# Nanobody substitutions against an Actinomycetes VapC ribonuclease

The target is a VapC toxin family PIN domain ribonuclease from an Actinomycetes bacterium.

Target sequence: MTKEIIIDASVAADFVISVSKRREFMACEFFDGTHDFHAPTLIDFEVTSAIRKLLLARRVSEDEAFMALEEHLKAPILRHAAAPLLTRALRLRENISAYDASYVVLAQAFEGLLITRDARLARVAERHCAVVVV

Starting nanobody, numbered sequentially along the chain: EVQLVESGGGLVQAGGSLGLSCSASGLTLSDDTVGWYRQAPGKQREFVARINREGRTHYADTVKGRFTISRDNAKNTVYLQMNSLKPEDTAVYYCSSIDEDLDRYWGQGTLVTVSS

Here is the predicted structure of the unmutated complex.
């Protein structure tokens, strides 16, 4: 069944950094090519930040870091500008940070599925949208 | 004012073909995710096909291989070509679009009846 999938930075970063996680994702139904992926433009900075941390920790080489970023930019993710998300995100303020809410609001708008590796995000999001920890 | 108008519905024999159109005013469909949905009497509305703003298409399993969604940006129109029609394809077909502001719009629907 075709879904609108909202992907967060934890999944997107692992997809380009971790060979084992990429292999695991490629076996998963969510990555079988039948779904659209969505994210706020914030995801690009979050993935860049994740790569930066690995580079500074010397867990990846410079060449590997820039290659990972290039691969992220080629991924077929439909990006969404911040402005339409802001008012909706602020309405969730009691329980969810604005950064996390940007993903939750997209899942609500598309009646889609948020996929994440972050159990903390999943816990706060589950009362507001469909979410799966992968 | 945003308006989506479906056309092309009608009566067709099983095994036949029918093309539906969805024309928009007040929206630029090439910027949107546009989909076709259908609702048979007494049943829930179900997804049929979708085309996103990058031109990538998706289909429900029940219509894959028989239906084709396409878009003509110059005409601001999305199409659904339905081939090898079956009686279970009988439904009211709706066009829907989600714009860049994340607002969803629906057309009024067009009836497709497939006789056995």
């Amino acid at each position: 069944m075709t879904k609108e999938i909202i992907i967060d930075a934890s999944v997107a970063a692992d997809f380009v950094i971790s060979v084992s996680k990429r292999r695991e994702f490629m076996a998963c139904e969510f990555f079988d090519g039948t779904h659209d992926f969505h994210a706020p433009t914030l995801i690009d900075f979050e993935v860049t930040s994740a790569i930066r941390k690995l580079l500074l920790a010397r867990r990846v080489s410079e060449d590997e870091a820039f290659m990972a970023l290039e691969e992220h930019l080629k991924a077929p993710i439909l990006r969404h500008a911040a402005a339409p998300l802001l008012t909706r995100a602020l309405r969730l303020r009691e329980n969810i940070s604005a950064y996390d809410a940007s993903y939750v609001v997209l899942a609500q708008a598309f009646e889609g599925l948020l996929i994440t590796r972050d159990a903390r995000l999943a816990r706060v999001a589950e009362r507001h949208c469909a979410v799966v920890v992968v | 004012e945003v308006q989506l108008v479906e056309s092309g519905g009608g009566l067709v024999q099983a095994g036949g073909s029918l093309g539906l159109s969805c024309s928009a005013s007040g929206l630029t469909l090439s910027d949107d995710t546009v989909g076709w949905y259908r609702q048979a009497p007494g049943k829930q509305r179900e997804f049929v096909a979708r085309i996103n703003r990058e031109g990538r298409t998706h289909y429900a399993d029940t219509v894959k291989g028989r239906f084709t969604i396409s878009r003509d940006n110059a005409k601001n129109t999305v199409y659904l070509q339905m081939n090898s029609l079956k009686p279970e394809d009988t439904a009211v077909y709706y066009c829907s679009s989600i714009d860049e502001d994340l607002d969803r719009y629906w057309g009024q629907g067009t009836l497709v009846t497939v006789s056995s």

All structures and outcomes here are computed predictions, and none has been tested experimentally.

## Thr33 to Ile, Asp101 to Ser, Leu102 to Asp, Asp103 to Trp

Predicted affinity falls sharply, and no reliable binding mode emerges. In the starting design, CDR3 Leu102 rests against target Pro84, Leu106, Ala109 and Phe110, while Asp103 forms a salt bridge with target Arg88. Putting a charge on that hydrophobic patch and removing the ion pair could each be costly. The effects at positions 33 and 101 cannot be separated out.

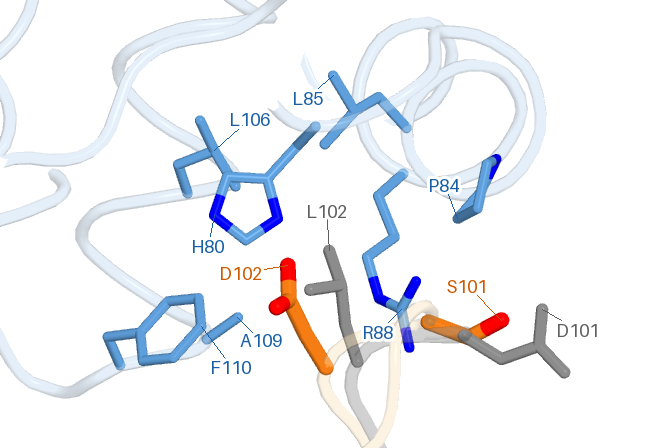
Leu102 to Asp and Asp101 to Ser, overlaid on the earlier pose near target Pro84, Arg88 and Phe110, with old side chains gray, new ones orange and target residues blue. These views use one predicted model apiece and draw its polar contacts as dashes; only those that persist from model to model count as bonds in the text.

## Arg53 to Gln, Ile98 to Leu

This pair brings a large fall in predicted affinity and leaves the docking uncertain. CDR2 Arg53 normally lies against target Leu78 and hydrogen bonds to the backbone of target Arg79, while CDR3 Ile98 contacts target Phe110. Glutamine may be too short for that bond, and leucine's different branching may fit the ring less well.

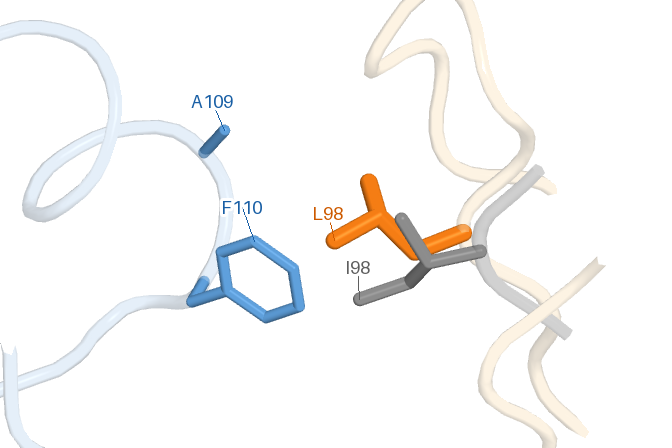
Ile98 to Leu beside target Ala109 and Phe110.

## Asn52 to Phe, Glu54 to Leu, His58 to Leu, Glu100 to Gly

Predicted affinity falls steeply, with no dependable placement of the nanobody. Asn52 and His58 in CDR2 both hydrogen bond to target Asp36 in the starting design. Their nonpolar replacements cannot, which may leave the carboxylate short of partners. The variant also alters Glu54's contact with target Leu78 and removes a side chain that grazes target Pro84.

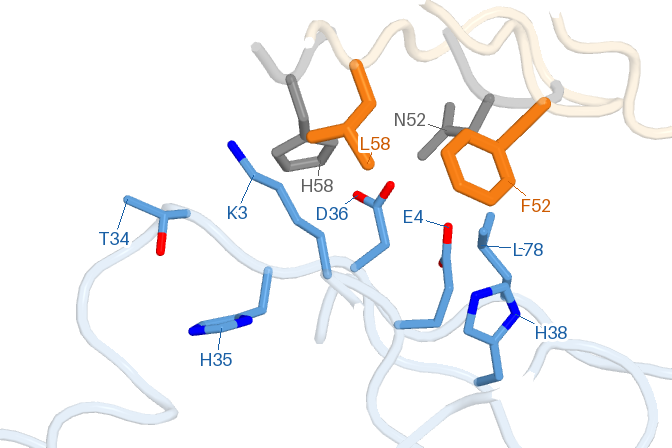
His58 to Leu and Asn52 to Phe near target His35, Asp36 and Leu78.

## Glu54 to Leu, Glu100 to Tyr, Leu102 to Lys, Asp103 to Trp

The variant has no trustworthy pose, and predicted affinity falls far below that of the start. Lysine brings a positive charge to Leu102's hydrophobic patch, close to target Arg88, just as that arginine loses Asp103. This is a plausible cause, although the changes at positions 54 and 100 may contribute.

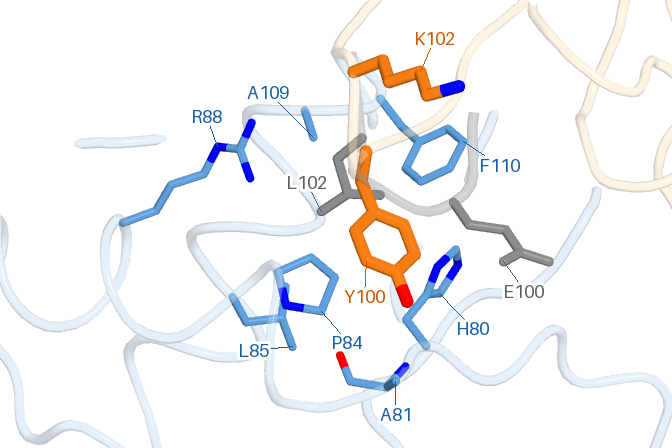
Leu102 to Lys and Glu100 to Tyr, overlaid on the earlier pose near target Pro84, Arg88 and Phe110.

## Thr33 to Asn, His58 to Phe

Predicted affinity rises, and this variant becomes the working design. In CDR1, Asn33 settles against target Phe110, which threonine only brushed. Phe58 gives up histidine's hydrogen bonds but keeps a flat ring against target Thr34, His35 and Asp36.

Nearby, the binder's Arg56 reaches target Pro76, its Phe47 and Asp61 engage target Lys3, and its Arg50 loses a salt bridge to target Asp36. Better packing may outweigh the lost polar bonds, though neither substitution is tested alone.

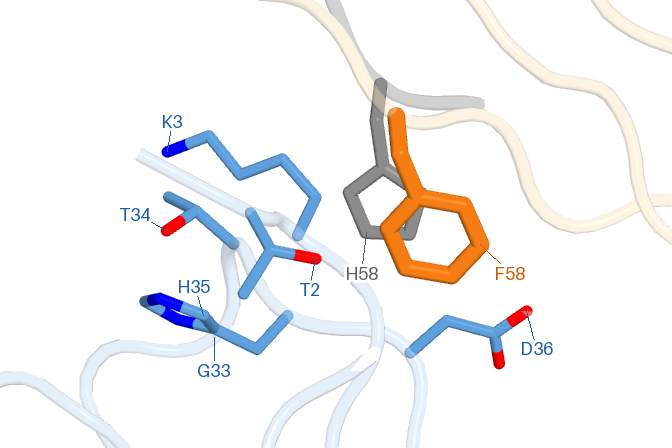
His58 to Phe beside target Thr34, His35 and Asp36.

## Asp32 to Ser, Glu100 to Gln, Asp101 to Tyr

These substitutions are carried forward, as predicted affinity rises again. The contacts do little to explain why: position 32 stays off the target, Gln100 still only skims target Pro84, and Tyr101 keeps the same backbone hydrogen bond to target Arg88. Asn52 even loses some packing on target Asp36. Removing three negative charges may help the binder's loops or overall electrostatics.

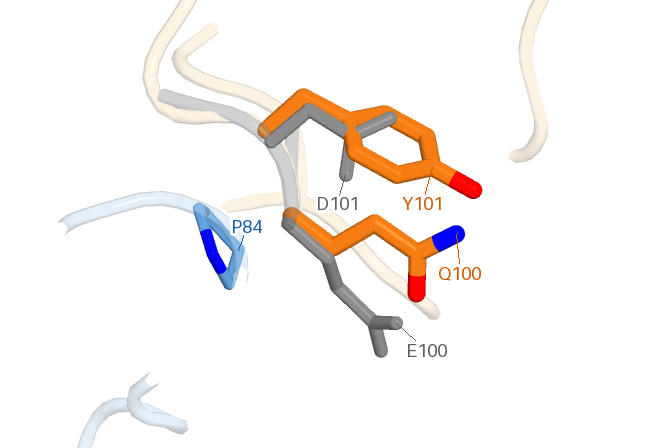
Asp101 to Tyr and Glu100 to Gln near target Pro84.

## Asn33 to Tyr, Glu54 to Met, Leu102 to Ile

Predicted affinity falls heavily. Tyr33 extends beyond target Phe110 to His38, Leu78 and His80, and Met54 stays on target Leu78, but Arg53 loses its packing there. Ile102 contacts target Leu85, Arg88 and Ala109 while letting go of Leu106 and Phe110. Tyr101's backbone bond to target Arg88 disappears as Ile102 makes one. The new contacts seem to come at the expense of better ones.

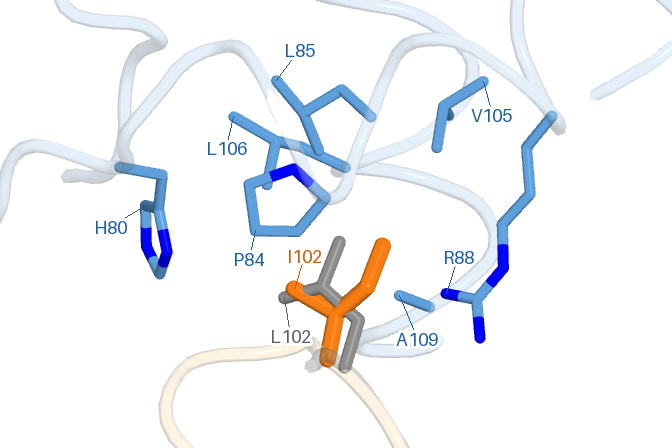
Leu102 to Ile among target Leu85, Arg88, Leu106 and Ala109.

## Arg50 to Asp, Arg56 to Leu, Arg104 to Met

Losing these arginines, the variant falls a long way in predicted affinity and cannot be placed with confidence. CDR2 Arg50 forms a salt bridge with target Glu4, so aspartate probably turns attraction into repulsion. Arg56's contact with target Pro76 is also at stake, whereas Arg104 only grazes target Ala109 and Phe110.

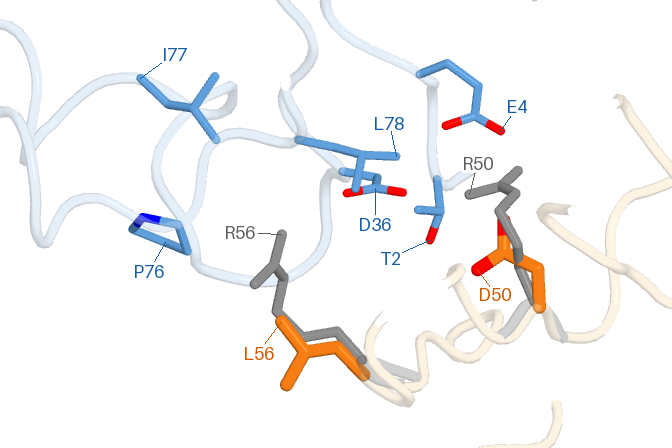
Arg50 to Asp and Arg56 to Leu, overlaid on the earlier pose near target Glu4, Asp36 and Pro76.

## Gln100 to Ile, Leu102 to Glu, Arg104 to Asp

A large fall in predicted affinity comes with an unresolved binding mode. Positions 100 and 104 make only marginal contacts, so suspicion rests mainly on Glu102. Target Arg88 is nearby, but a carboxylate is a poor replacement for leucine against target Leu106, Ala109 and Phe110.

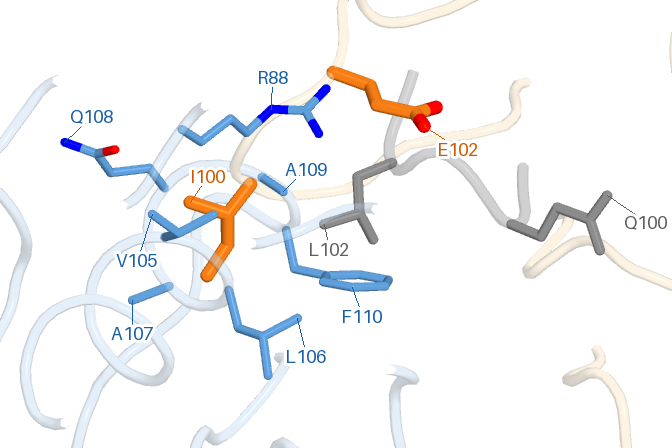
Leu102 to Glu and Gln100 to Ile, overlaid on the earlier pose near target Arg88, Leu106 and Phe110.

## Asn33 to Leu, Asn52 to Val

Predicted affinity falls sharply, and the complex has no convincing arrangement. Valine cannot supply Asn52's hydrogen bond to target Asp36, which may matter more now that position 58 offers none. Leucine might seem suited to target Phe110, but any benefit over Asn33 is not visible in this pair.

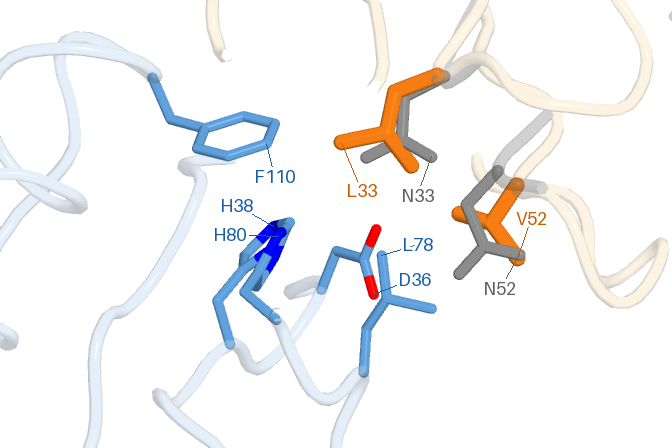
Asn33 to Leu and Asn52 to Val, overlaid on the earlier pose near target Asp36, Leu78 and Phe110.

## Arg56 to Thr, Tyr101 to Asn, Asp103 to Glu

Here predicted affinity falls, though less drastically. Glu103 preserves the salt bridge to target Arg88. However, the short Thr56 no longer reaches target Pro76, and Asn101 loses the backbone bond to target Arg88, suggesting a shift in the loop. Either loss could account for the result.

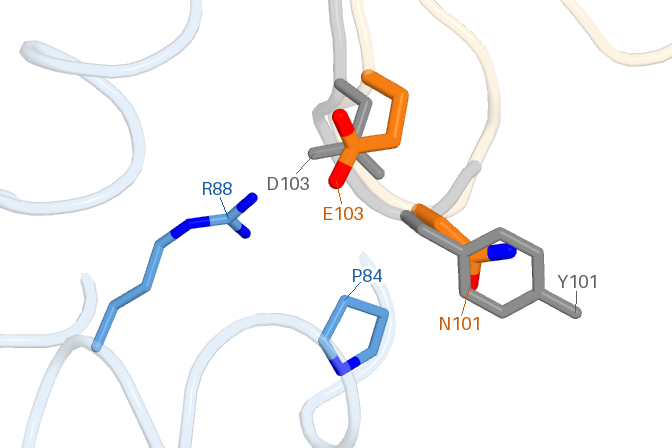
Tyr101 to Asn and Asp103 to Glu near target Pro84 and Arg88.

## Asn33 to Met, Arg56 to Leu, Tyr59 to Leu, Ile98 to Met

No credible pose is found, and predicted affinity falls steeply. Asn33 and Ile98 both contact target Phe110, and two flexible methionines may hold that ring poorly. The variant also replaces Arg56 at target Pro76. Tyr59 binds target Thr2 through its backbone, so any effect of leucine there is probably indirect.

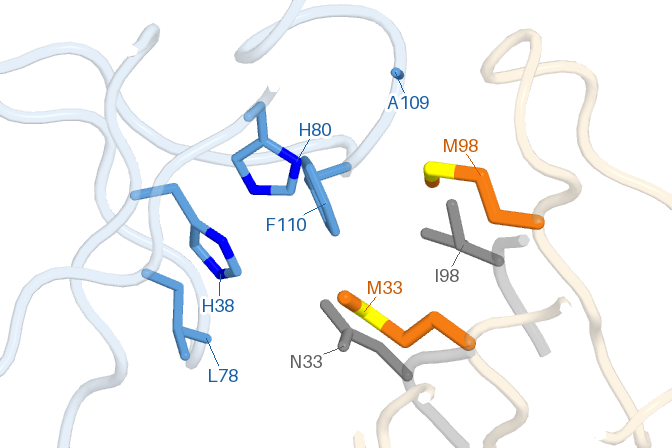
Asn33 to Met and Ile98 to Met near target His38, Leu78 and Phe110.

## Leu29 to Phe, Asp31 to Thr, Val34 to Thr, Glu54 to Ser

Predicted affinity rises, making this the new working design. The three CDR1 positions have no lasting target contact before or after, and Ser54 touches target Leu78 less than glutamate did. Direct contacts therefore do not explain the gain. A better-supported CDR1 or the removal of two more negative charges are possibilities.

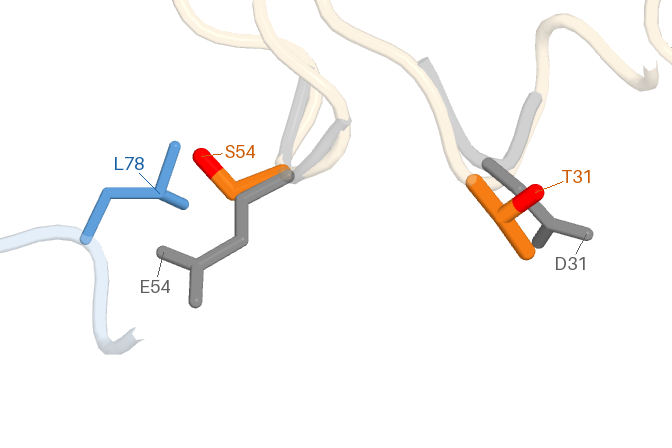
Glu54 to Ser and Asp31 to Thr, shown with target Leu78.

## Asn33 to Thr, Phe58 to Ser

The result is a large fall in predicted affinity. Thr33 returns to a glancing contact with target Glu4 and Phe110, while Ser58 keeps target Thr2 but loses His35 and Asp36. Arg50 regains its salt bridge to target Asp36, and Arg56 leaves target Pro76 to bond with the backbone of Gly33 and His35. These polar gains apparently cannot replace the lost packing.

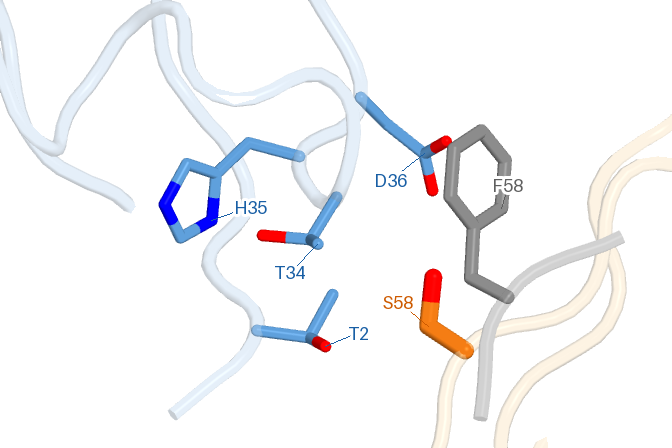
Phe58 to Ser beside target Thr2, His35 and Asp36.

## Ser54 to Ala, Arg56 to Pro, Phe58 to Leu, Tyr101 to Phe

Predicted affinity falls markedly, although Ala54 and Phe101 keep their predecessors' contacts. Pro56 loses target Pro76 and may constrain CDR2. Leu58 contacts target Thr34, His35 and Asp36 but not Thr2, which also loses the binder's Phe47 and its backbone bond with Tyr59. In CDR3, Leu102 loses a backbone bond to target Arg88. The interface appears to loosen in several places.

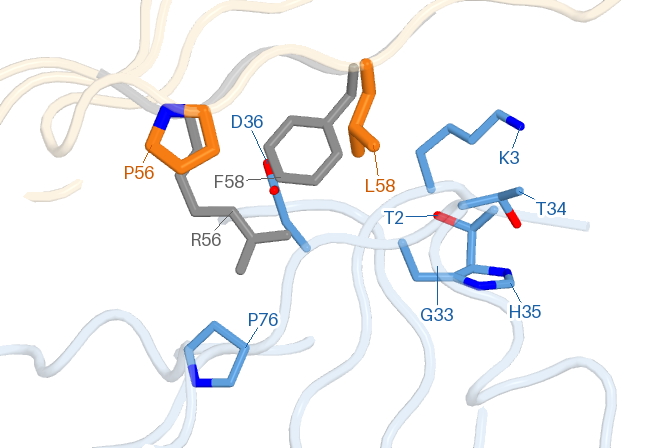
Phe58 to Leu and Arg56 to Pro near target Thr2, Asp36 and Pro76.

## Asn33 to Phe, Arg53 to Ile, Phe58 to Leu, Tyr101 to Val

Once more, predicted affinity falls sharply. Phe33 spreads across target His38, Leu78, His80 and Phe110, and Val101 adds contact with target Pro84. But Ile53 loses both target Leu78 and the Arg79 backbone, and Arg56 trades target Pro76 for a salt bridge with Asp36. With Leu58, target Thr2 again parts from Phe47 and Tyr59, suggesting that a ring at position 58 helps hold this edge together.

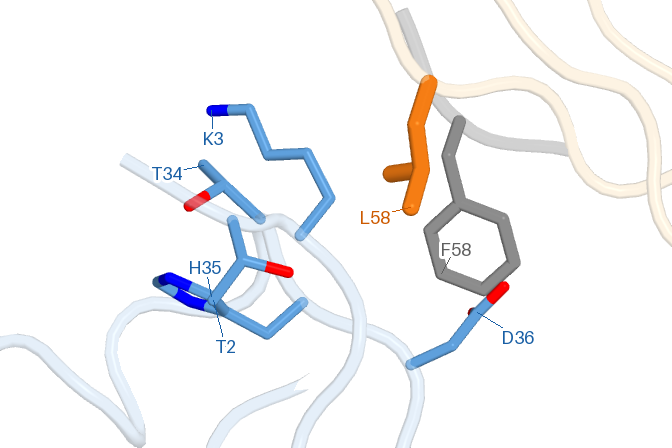
Phe58 to Leu beside target Thr2, Thr34, His35 and Asp36.

## The resulting design

The best design carries Leu29 to Phe, Asp31 to Thr, Asp32 to Ser, Thr33 to Asn, Val34 to Thr, Glu54 to Ser, His58 to Phe, Glu100 to Gln and Asp101 to Tyr. Its predicted affinity is far above that of the start, and its interface is modelled with confidence.

Final sequence: EVQLVESGGGLVQAGGSLGLSCSASGLTFSTSNTGWYRQAPGKQREFVARINRSGRTFYADTVKGRFTISRDNAKNTVYLQMNSLKPEDTAVYYCSSIDQYLDRYWGQGTLVTVSS

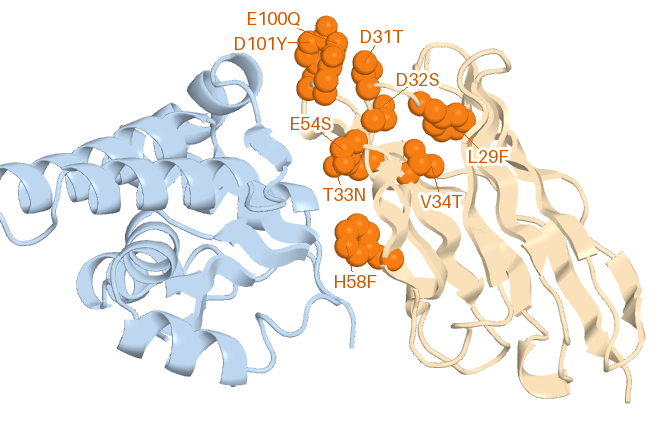
The final complex, with the target pale blue, the binder pale orange and side chains that differ from the start as orange spheres.

## What the predictions favor

On the target's helices, the predictions favor Leu102 against Pro84, Leu85, Leu106, Ala109 and Phe110, with Ile98 and a compact Asn33 also meeting that phenylalanine. Target Arg88 is best served by an acid at binder position 103 and backbone bonds from Tyr101 and Leu102.

Along the target's strands and loops, they favor Arg50 for target Glu4, the hydrogen bond donor Asn52 for target Asp36, and long arginines at 53 and 56 for target Leu78, the Arg79 backbone and Pro76. An aromatic ring at 58 covers target His35 and Asp36 and, with Phe47 and the Tyr59 backbone, holds target Thr2. Variants that shed acids at 31, 32, 54, 100 and 101 include every later gain, though the cause is unclear.

The predictions disfavor charge at 102, an acid at 50, nonpolar residues at 52, leucine or serine at 58, and large or hydrophobic residues at 33, even when these add contacts. Every variant combines substitutions, so each single-position preference remains an inference.